A phenylalanine sits on a helix near the C-terminus of the target, a bacterial DUF4174 domain-containing protein, just beyond a run of glutamates and arginines. The binder was a nanobody, numbered here sequentially along its chain. Every structure and binding outcome below was computed, and none was measured.

Target: MVGLNSGQPQGTLDLATYNWKNRLLLVFAPREEDETYQNFMEKLQGQEDEITDRDLIIFSIFESGESRLRDSSIDQHSAASLRNRFSIQPGQFIVVLVGKGGGEKLRRKSEVELKEIFSLIDSMPMRQREMRERSVFQLH

Starting nanobody: EVQLVESGGGLVQAGGSLRLFCAASGFTVSNAAMAWLRQAPGKRREWVALILSSGSLRYADSVKDRFTISRDNAKNTVSLQMNSLKPEDTAIYFCARALDNGSILWGQGTQVTVSS

Structure prediction before any mutation:
Amino acid sequence: MVGLNSGQPQGTLDLATYNWKNRLLLVFAPREEDETYQNFMEKLQGQEDEITDRDLIIFSIFESGESRLRDSSIDQHSAASLRNRFSIQPGQFIVVLVGKGGGEKLRRKSEVELKEIFSLIDSMPMRQREMRERSVFQLH
Amino acid sequence: EVQLVESGGGLVQAGGSLRLFCAASGFTVSNAAMAWLRQAPGKRREWVALILSSGSLRYADSVKDRFTISRDNAKNTVSLQMNSLKPEDTAIYFCARALDNGSILWGQGTQVTVSS
């Protein structure tokens, strides 16, 4: 009798849990010290209200070192799984935007302006409906 | 006919908790943009918590981390859990729905009084 393997890794991150809740900005880099990564993350400073307003969650996913979701660690297995799922090659810096429906909306191999990311989100029908509904209540 | 009816208001001591309910009839809350607003004596009505048709939640800074809006699709209700209540939370609380034409359907309101 072959015994059961307890074979499912604990803590594997499943992006589907964010479907219809959040937009995801996946920032892939070789490691935290990467210059392009550091320059990109510096641009996010001071933008917390704009990020939160769009239900945007930022993932930092490294080839080596500690990957993060906000202030929480992402385990090495989950980080490797995400890199494989998005076809991220060694040494690449890549930014991917995933919409609330789970679809990839933007992919860039180089530094991307945060204004471009926000403008793309703001052009989406679901985002435009969210903004209209909010303004109805906030004007009263 | 379309209605919103609030309940659960009352008198509570500072630091206490209260849960408000909003029963909807004539439409389903599951895909509606719904809100709680409040009006304190001598003040303008202000939004407190929103649940948008997409499910997105928003809170006014003054109630963030103390209040939670939710909906119960089976009972066709929206609720507001209010924790760590302060005297400045005293107000009439209104349930509201945003209509497609940009207007608001209002409930009649329920009084919340927080004593020090």
């Amino acid at each position: 009798m072959v015994g059961l393997n307890s074979g499912q890794p604990q803590g594997t991150l499943d992006l589907a849990t964010y479907n219809w809740k959040n937009r995801l900005l996946l920032v892939f880099a070789p490691r935290e010290e990467d210059e392009t990564y550091q320059n990109f993350m510096e641009k996010l400073q001071g933008q917390e209200d704009e990020i939160t307003d769009r239900d945007l969650i930022i993932f930092s996913i490294f080839e080596s070192g500690e990957s993060r979701l906000r202030d929480s660690s992402i385990d090495q297995h989950s980080a490797a799984s995400l890199r494989n799922r998005f076809s991220i090659q060694p040494g690449q810096f890549i930014v991917v935007l995933v919409g609330k429906g789970g679809g990839e909306k933007l992919r860039r191999k180089s530094e991307v302006e945060l204004k471009e990311i926000f403008s793309l989100i703001d052009s989406m029908p679901m985002r435009q409906r969210e903004m209209r509904e909010r303004s109805v209540f906030q004007l009263h | 006919e379309v209605q919103l009816v609030e309940s659960g208001g009352g008198l509570v001591q500072a630091g206490g908790s209260l849960r408000l309910f909003c029963a909807a009839s004539g439409f389903t809350v599951s895909n509606a943009a719904m809100a709680w607003l409040r009006q304190a004596p001598g003040k303008r009505r202000e939004w407190v918590a929103l649940i948008l048709s997409s499910g997105s939640l928003r809170y006014a800074d003054s109630v963030k981390d103390r209040f939670t809006i939710s909906r119960d699709n089976a009972k066709n209700t929206v609720s507001l859990q209010m924790n760590s209540l302060k005297p400045e939370d005293t107000a009439i609380y209104f349930c509201a729905r945003a209509l497609d034409n940009g207007s608001i359907l209002w409930g009649q309101g329920t009084q919340v009084t927080v004593s020090s």

The starting design was the first incumbent, the best design so far, and each variant was built on and compared with the incumbent of the moment.

L52R+S53Y+S56K+R58Y was a far poorer predicted binder. In CDR2, Leu52 had rested on target Glu130, Ser53 and Ser56 had hydrogen-bonded to charged target side chains, and Arg58 had formed a salt bridge with target Asp55. Longer replacements for the serines may have crowded this polar patch, but no reliable pose emerged.

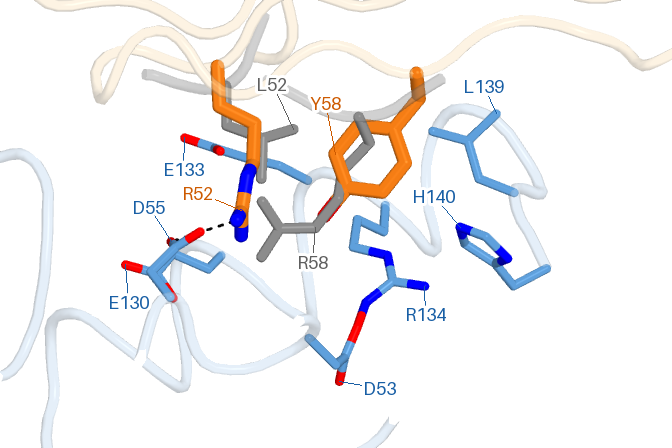
R58Y and L52R near target Asp55, Glu130 and Arg134, with old side chains gray, new ones orange and target residues blue. In every panel, a dashed line is a polar contact in that particular model; a bond that most other predictions lack is treated as absent in the text.

With A35M+A98M+G102L, predicted affinity fell sharply. Ala35 in CDR1 and Ala98 in CDR3 had both lain against the helix's phenylalanine, target Phe137. The variant could not be placed with confidence, perhaps because methionines filled the space that ring needed.

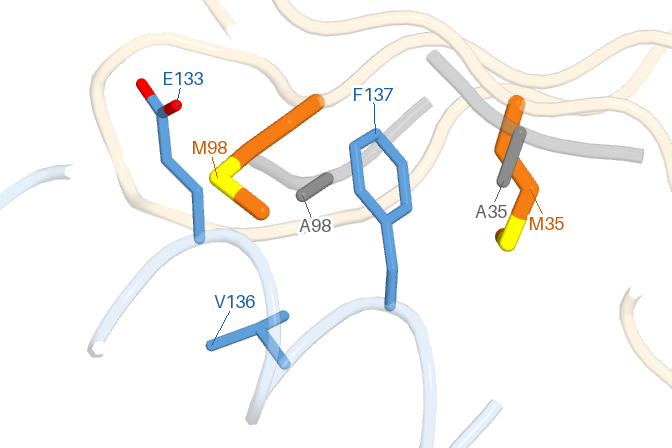
A98M and A35M beside target Val136 and Phe137.

R58N+A96F+G102Y was predicted to bind much more weakly. Asparagine could not keep the salt bridge of Arg58, while aromatic rings replaced two small CDR3 residues that had only grazed the target. The binding mode was unresolved, leaving the cause open.

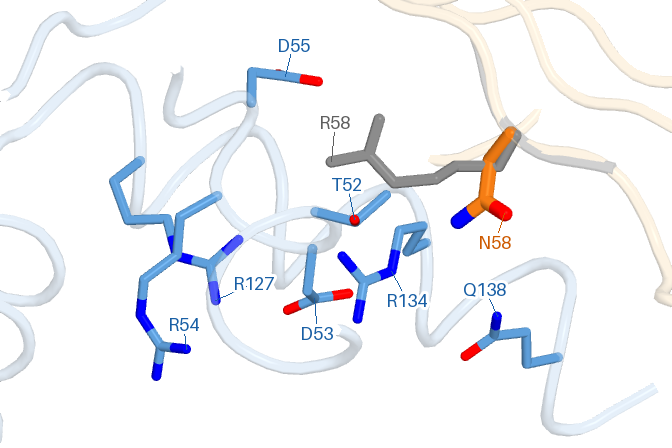
R58N overlaid on the earlier pose, near target Asp53, Asp55 and Arg134.

A35Q+S53R+G102M was expected to hurt badly, and gave no dependable pose. Glutamine put a polar group where Ala35 had met target Phe137. Ser53 had bridged target Arg129 and Glu133, and an arginine there might repel the former even while attracting the latter.

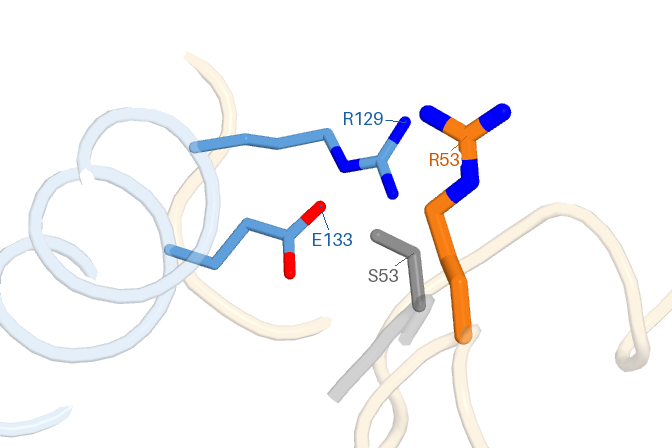
S53R overlaid on the earlier pose, with target Arg129 and Glu133.

Predicted affinity decreased steeply for M34S+A35I+R58H+A96W. Besides giving up Arg58 and the peripheral Met34, it enlarged two alanines near target Phe137. Crowding was plausible, though the complex was too uncertain to show it.

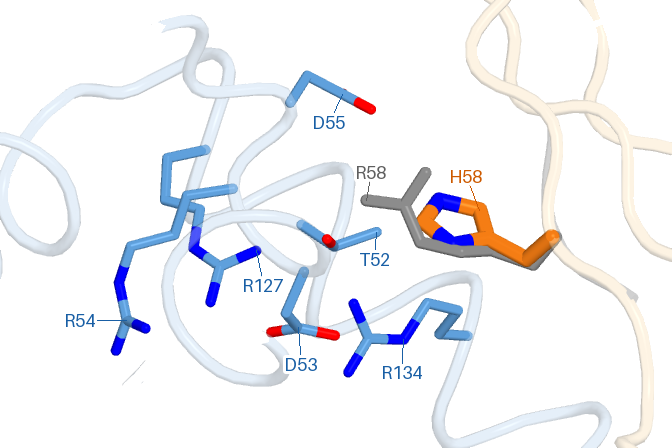
R58H overlaid on the earlier pose, near target Asp53, Asp55 and Arg127.

A33L+L50N+S53A+S56T was a much poorer predicted binder, with no settled placement. It added bulk where Ala33 had touched target Glu133, made a residue against target Phe137 polar, and removed the Ser53 hydroxyl. Threonine kept a hydroxyl at 56, but added a branch.

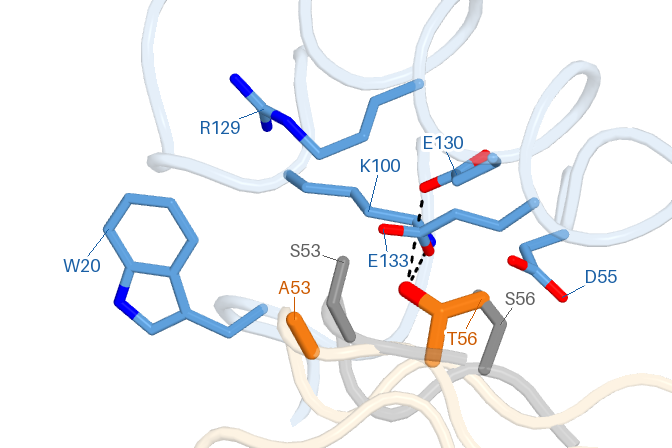
S56T and S53A with target Asp55, Lys100, Arg129 and Glu133.

L50W+S53N+R58L+I104V was predicted to bind more tightly and became the incumbent. Trp50 kept leucine's contacts with target Arg134 and Phe137 and also reached Gln138. Leu58 made no steady contact, giving up the salt bridge but also removing a positive charge near target Arg127 and Arg134. Asn53 still hydrogen-bonded to target Arg129 and, through backbone, Glu133, while Val104 kept His140 but lost Val136 and Phe137. A broader ring and less repulsion may have outweighed the losses.

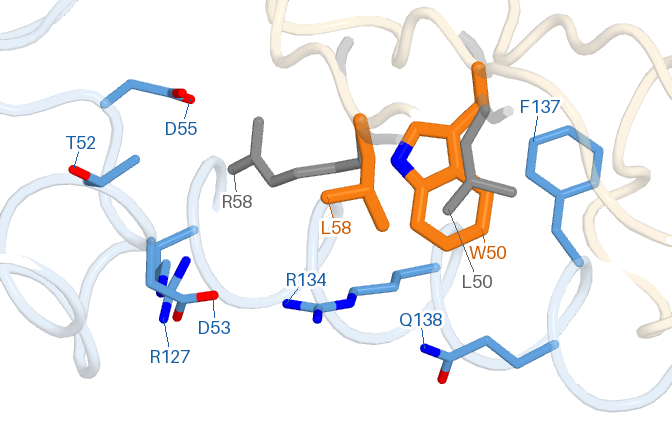
R58L and L50W among target Asp55, Arg127, Arg134, Phe137 and Gln138.

A33L+M34V+W50H+S56R sent predicted affinity far down. Ala33 and Trp50 had both touched target Phe137, and the first grew while the second shrank. Arginine at 56 might have paired with target Asp55, but would have brought its charge near target Lys100. No trustworthy pose tested these ideas.

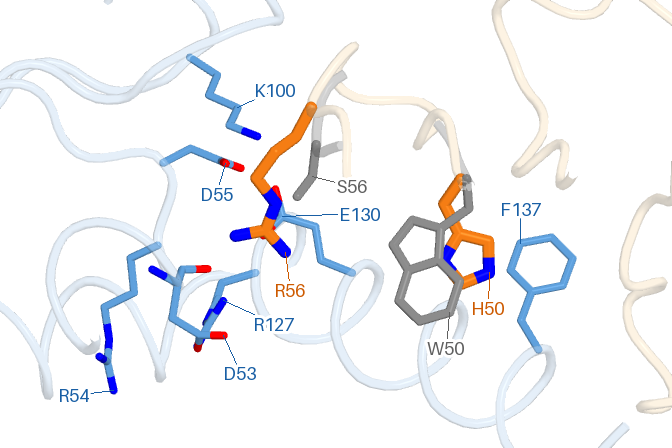
S56R and W50H overlaid on the earlier pose, near target Asp55, Lys100 and Phe137.

For N53S+G55N+V104I, predicted affinity rose, and this variant took over as incumbent. Restoring Ser53 recovered the side-chain hydrogen bond to target Glu133, and restoring Ile104 recovered the hydrophobic contacts with target Val136 and Phe137. Asn55 hydrogen-bonded to the backbone of target Trp20, which glycine had only brushed. Leu58 now leaned on target Arg134, while Trp50 let go of Arg134 and Gln138. All three substitutions added contacts, so the credit could not be divided.

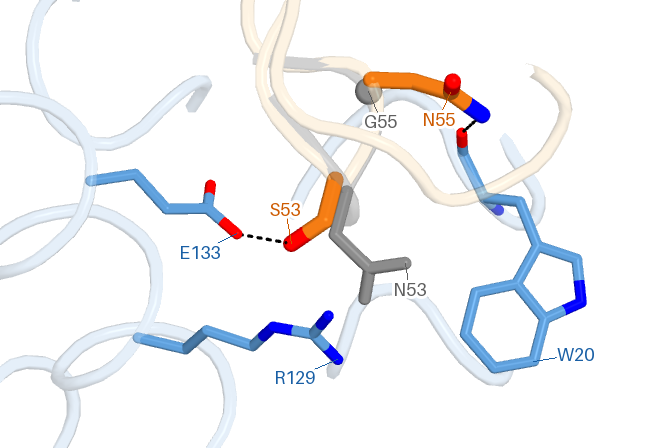
N53S and G55N with target Trp20, Arg129 and Glu133.

N55Y+L58Q+A96M was predicted to bind far more weakly. Tyr55 lost the hydrogen bond to target Trp20, and Gln58 scarcely reached target Arg134. Met96 did contact target Phe137, but framework Trp47 lost its hold on Phe137 and His140, suggesting that the added bulk displaced existing packing.

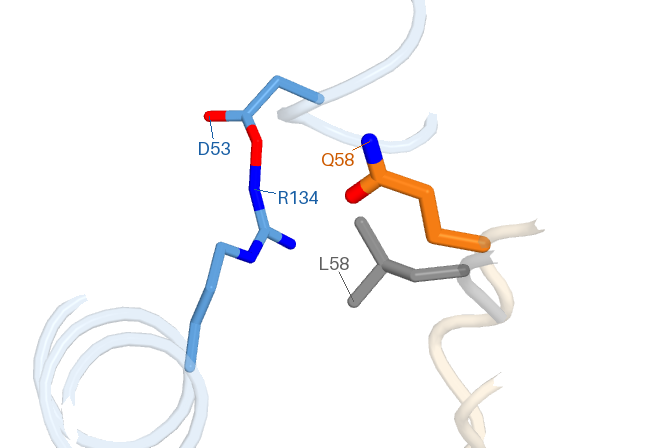
L58Q beside target Asp53 and Arg134.

W50L+S53N+L58R was a poorer predicted binder. Arg58 formed a salt bridge with target Asp53 but again sat near the like charge of target Arg134. Asn53 lacked serine's side-chain hydrogen bonds. Leu50 still touched target Phe137, whereas binder Ala33 and Trp47 no longer did. The new salt bridge apparently did not repay these costs.

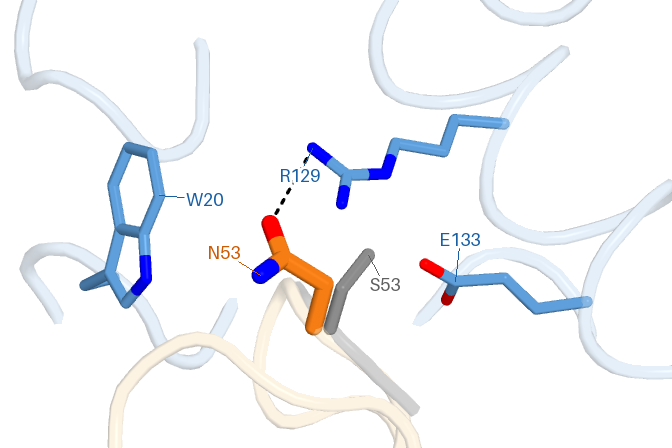
S53N with target Trp20, Arg129 and Glu133.

Predicted affinity fell a long way with L52H+G102E+I104W. Leu52 had lain along target Glu130 and Arg134, and Ile104 against Val136, Phe137 and His140. Rigid rings may have suited those spaces less well than aliphatic chains, although no pose was firm enough to tell.

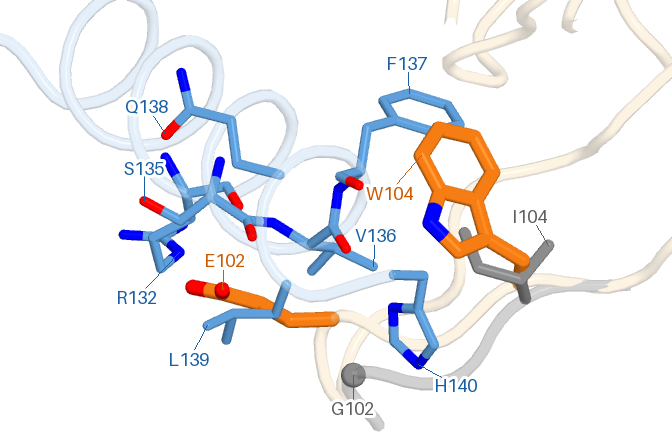
G102E and I104W overlaid on the earlier pose, near target Val136, Phe137 and His140.

S53N+S54Q+N55Y+L99G was expected to hurt severely, and its docking was indeterminate. It rewrote the tip of CDR2, where Ser54 had hydrogen-bonded to target Lys100 and Glu130 and nestled against Met126. Asn53 had appeared in an earlier incumbent, so it seemed unlikely to explain so large a drop alone.

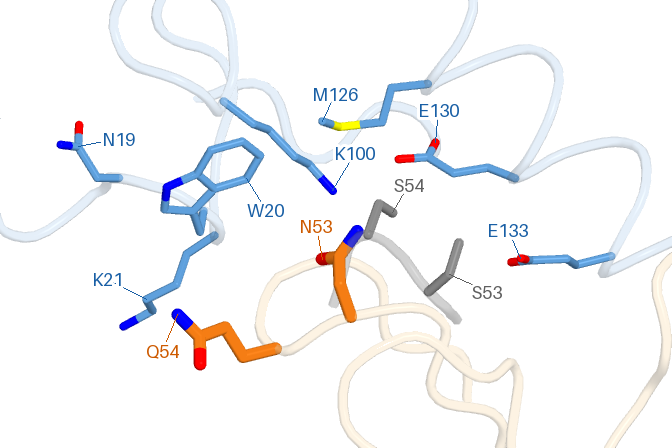
S54Q and S53N overlaid on the earlier pose, with target Lys100, Met126, Glu130 and Glu133.

With S53P+A98V+D100Y, predicted affinity decreased greatly. Proline has neither a hydroxyl nor a backbone NH, so it could not reproduce the bonds from Ser53 to target Arg129 and Glu133. Valine also added bulk against target Phe137. The model offered no convincing complex.

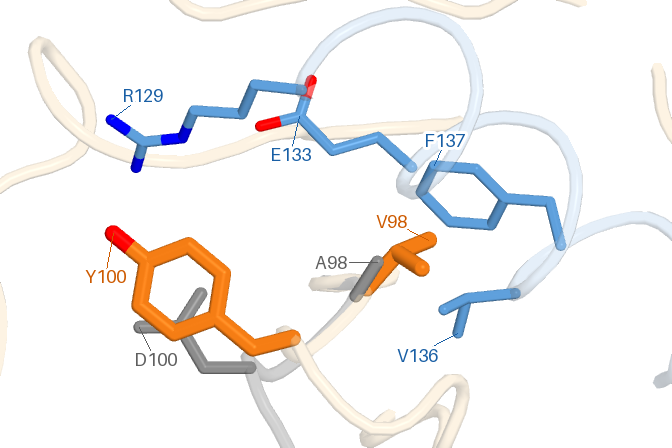
A98V and D100Y overlaid on the earlier pose, near target Arg129, Val136 and Phe137.

A33L+N55R+L58W+D100W was a far poorer predicted binder and found no clear orientation. Every substitution added size, including at Ala33, which had fitted against target Glu133 and Phe137. A33L had also featured in two earlier large losses, though always in company.

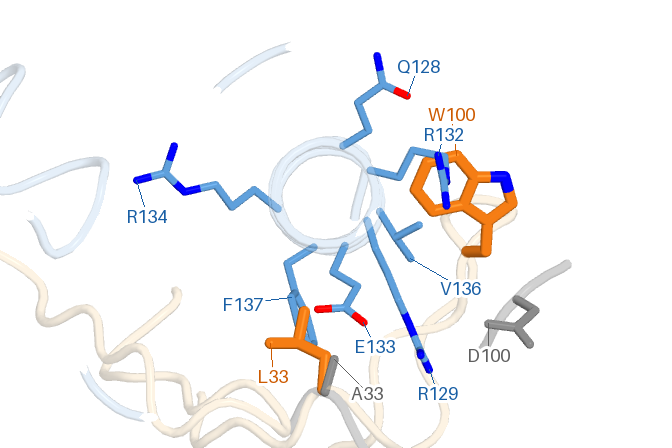
D100W and A33L overlaid on the earlier pose, near target Arg129, Glu133 and Phe137.

L52G+S56A+I104F was predicted to bind much more weakly. Glycine removed the side chain that had covered target Glu130 and Arg134, alanine removed the hydroxyl bonded to target Asp55, and position 104 again received a ring. What replaced those contacts could not be modelled reliably.

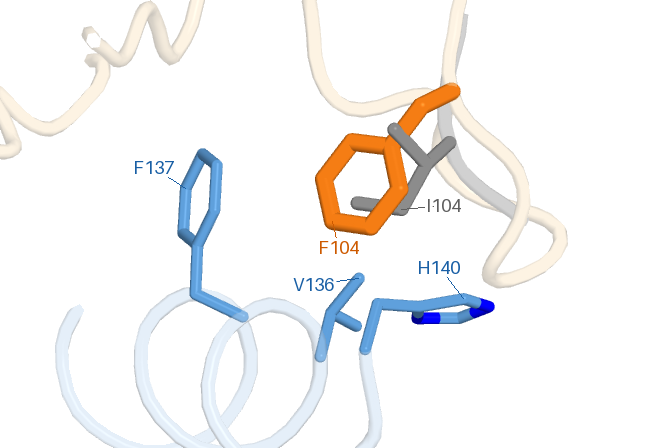
I104F beside target Val136, Phe137 and His140.

M34P+L52I+N55D+S103A lowered predicted affinity sharply, leaving the pose in doubt. Aspartate lacks the amide donor that Asn55 had probably offered to the backbone of target Trp20. Proline at 34 may also have disturbed the nanobody strand carrying Ala33 and Ala35.

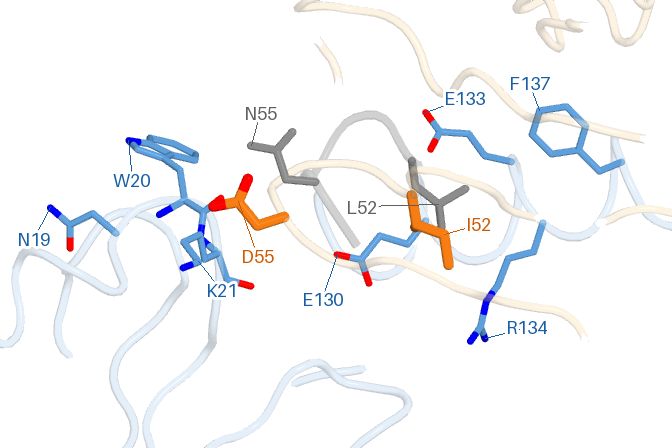
L52I and N55D overlaid on the earlier pose, near target Trp20, Glu130 and Arg134.

N31E+L52Y+S56G+G102E was a much poorer predicted binder. Glu31 and Glu102 gained backbone hydrogen bonds with target Arg129 and His140, respectively, and Tyr52 shifted from target Glu130 toward Glu133 and Phe137. Gly56 lost the bond to target Asp55, and Leu58 came off target Arg134. With gains alongside losses, the contacts did not fully explain the drop.

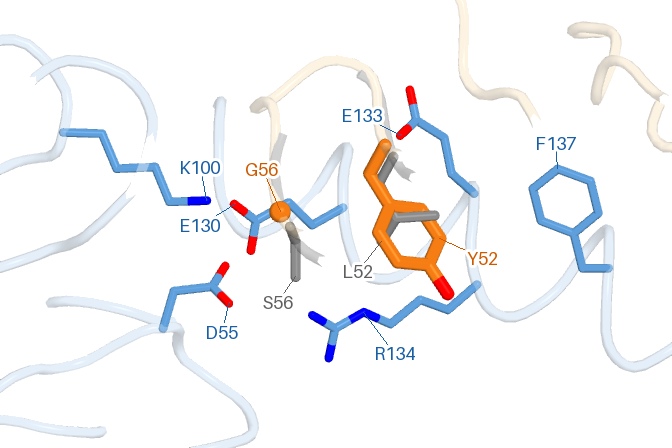
L52Y and S56G with target Asp55, Lys100, Glu130, Arg134 and Phe137.

The best design overall was the incumbent produced by N53S+G55N+V104I, which differed from the start by L50W+G55N+R58L. It was a far better predicted binder than the starting nanobody, with an interface modelled at moderate confidence.

Final nanobody: EVQLVESGGGLVQAGGSLRLFCAASGFTVSNAAMAWLRQAPGKRREWVAWILSSNSLLYADSVKDRFTISRDNAKNTVSLQMNSLKPEDTAIYFCARALDNGSILWGQGTQVTVSS

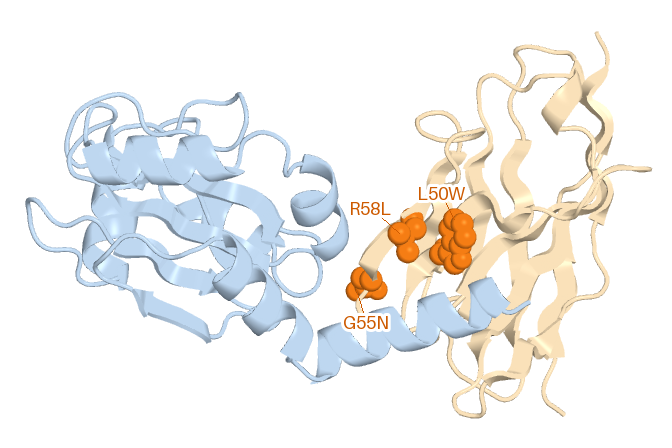
The final complex, with the target pale blue, the binder pale orange and the side chains that differ from the start as orange spheres.

Substitutions always came in groups, so the preference at any one position remained an inference. Around target Phe137, the predictions favored small alanines at binder positions 33, 35 and 98, tryptophans at 47 and 50, and an aliphatic Ile104 that also covered target Val136 and His140.

Along the charged patch, they favored short hydrogen-bonding side chains in CDR2: Ser53 for target Arg129 and Glu133, Ser54 for target Lys100 and Glu130, Asn55 for the target Trp20 backbone, and Ser56 for target Asp55. Uncharged leucines at binder positions 52 and 58 lay against target Arg134.

The predictions argued against enlarging the binder's alanines around Phe137, putting rings at 52 or 104, and stripping the CDR2 hydroxyls or swapping them for bulky groups. They also disfavored arginine at 58, where a salt bridge came with a like charge close by.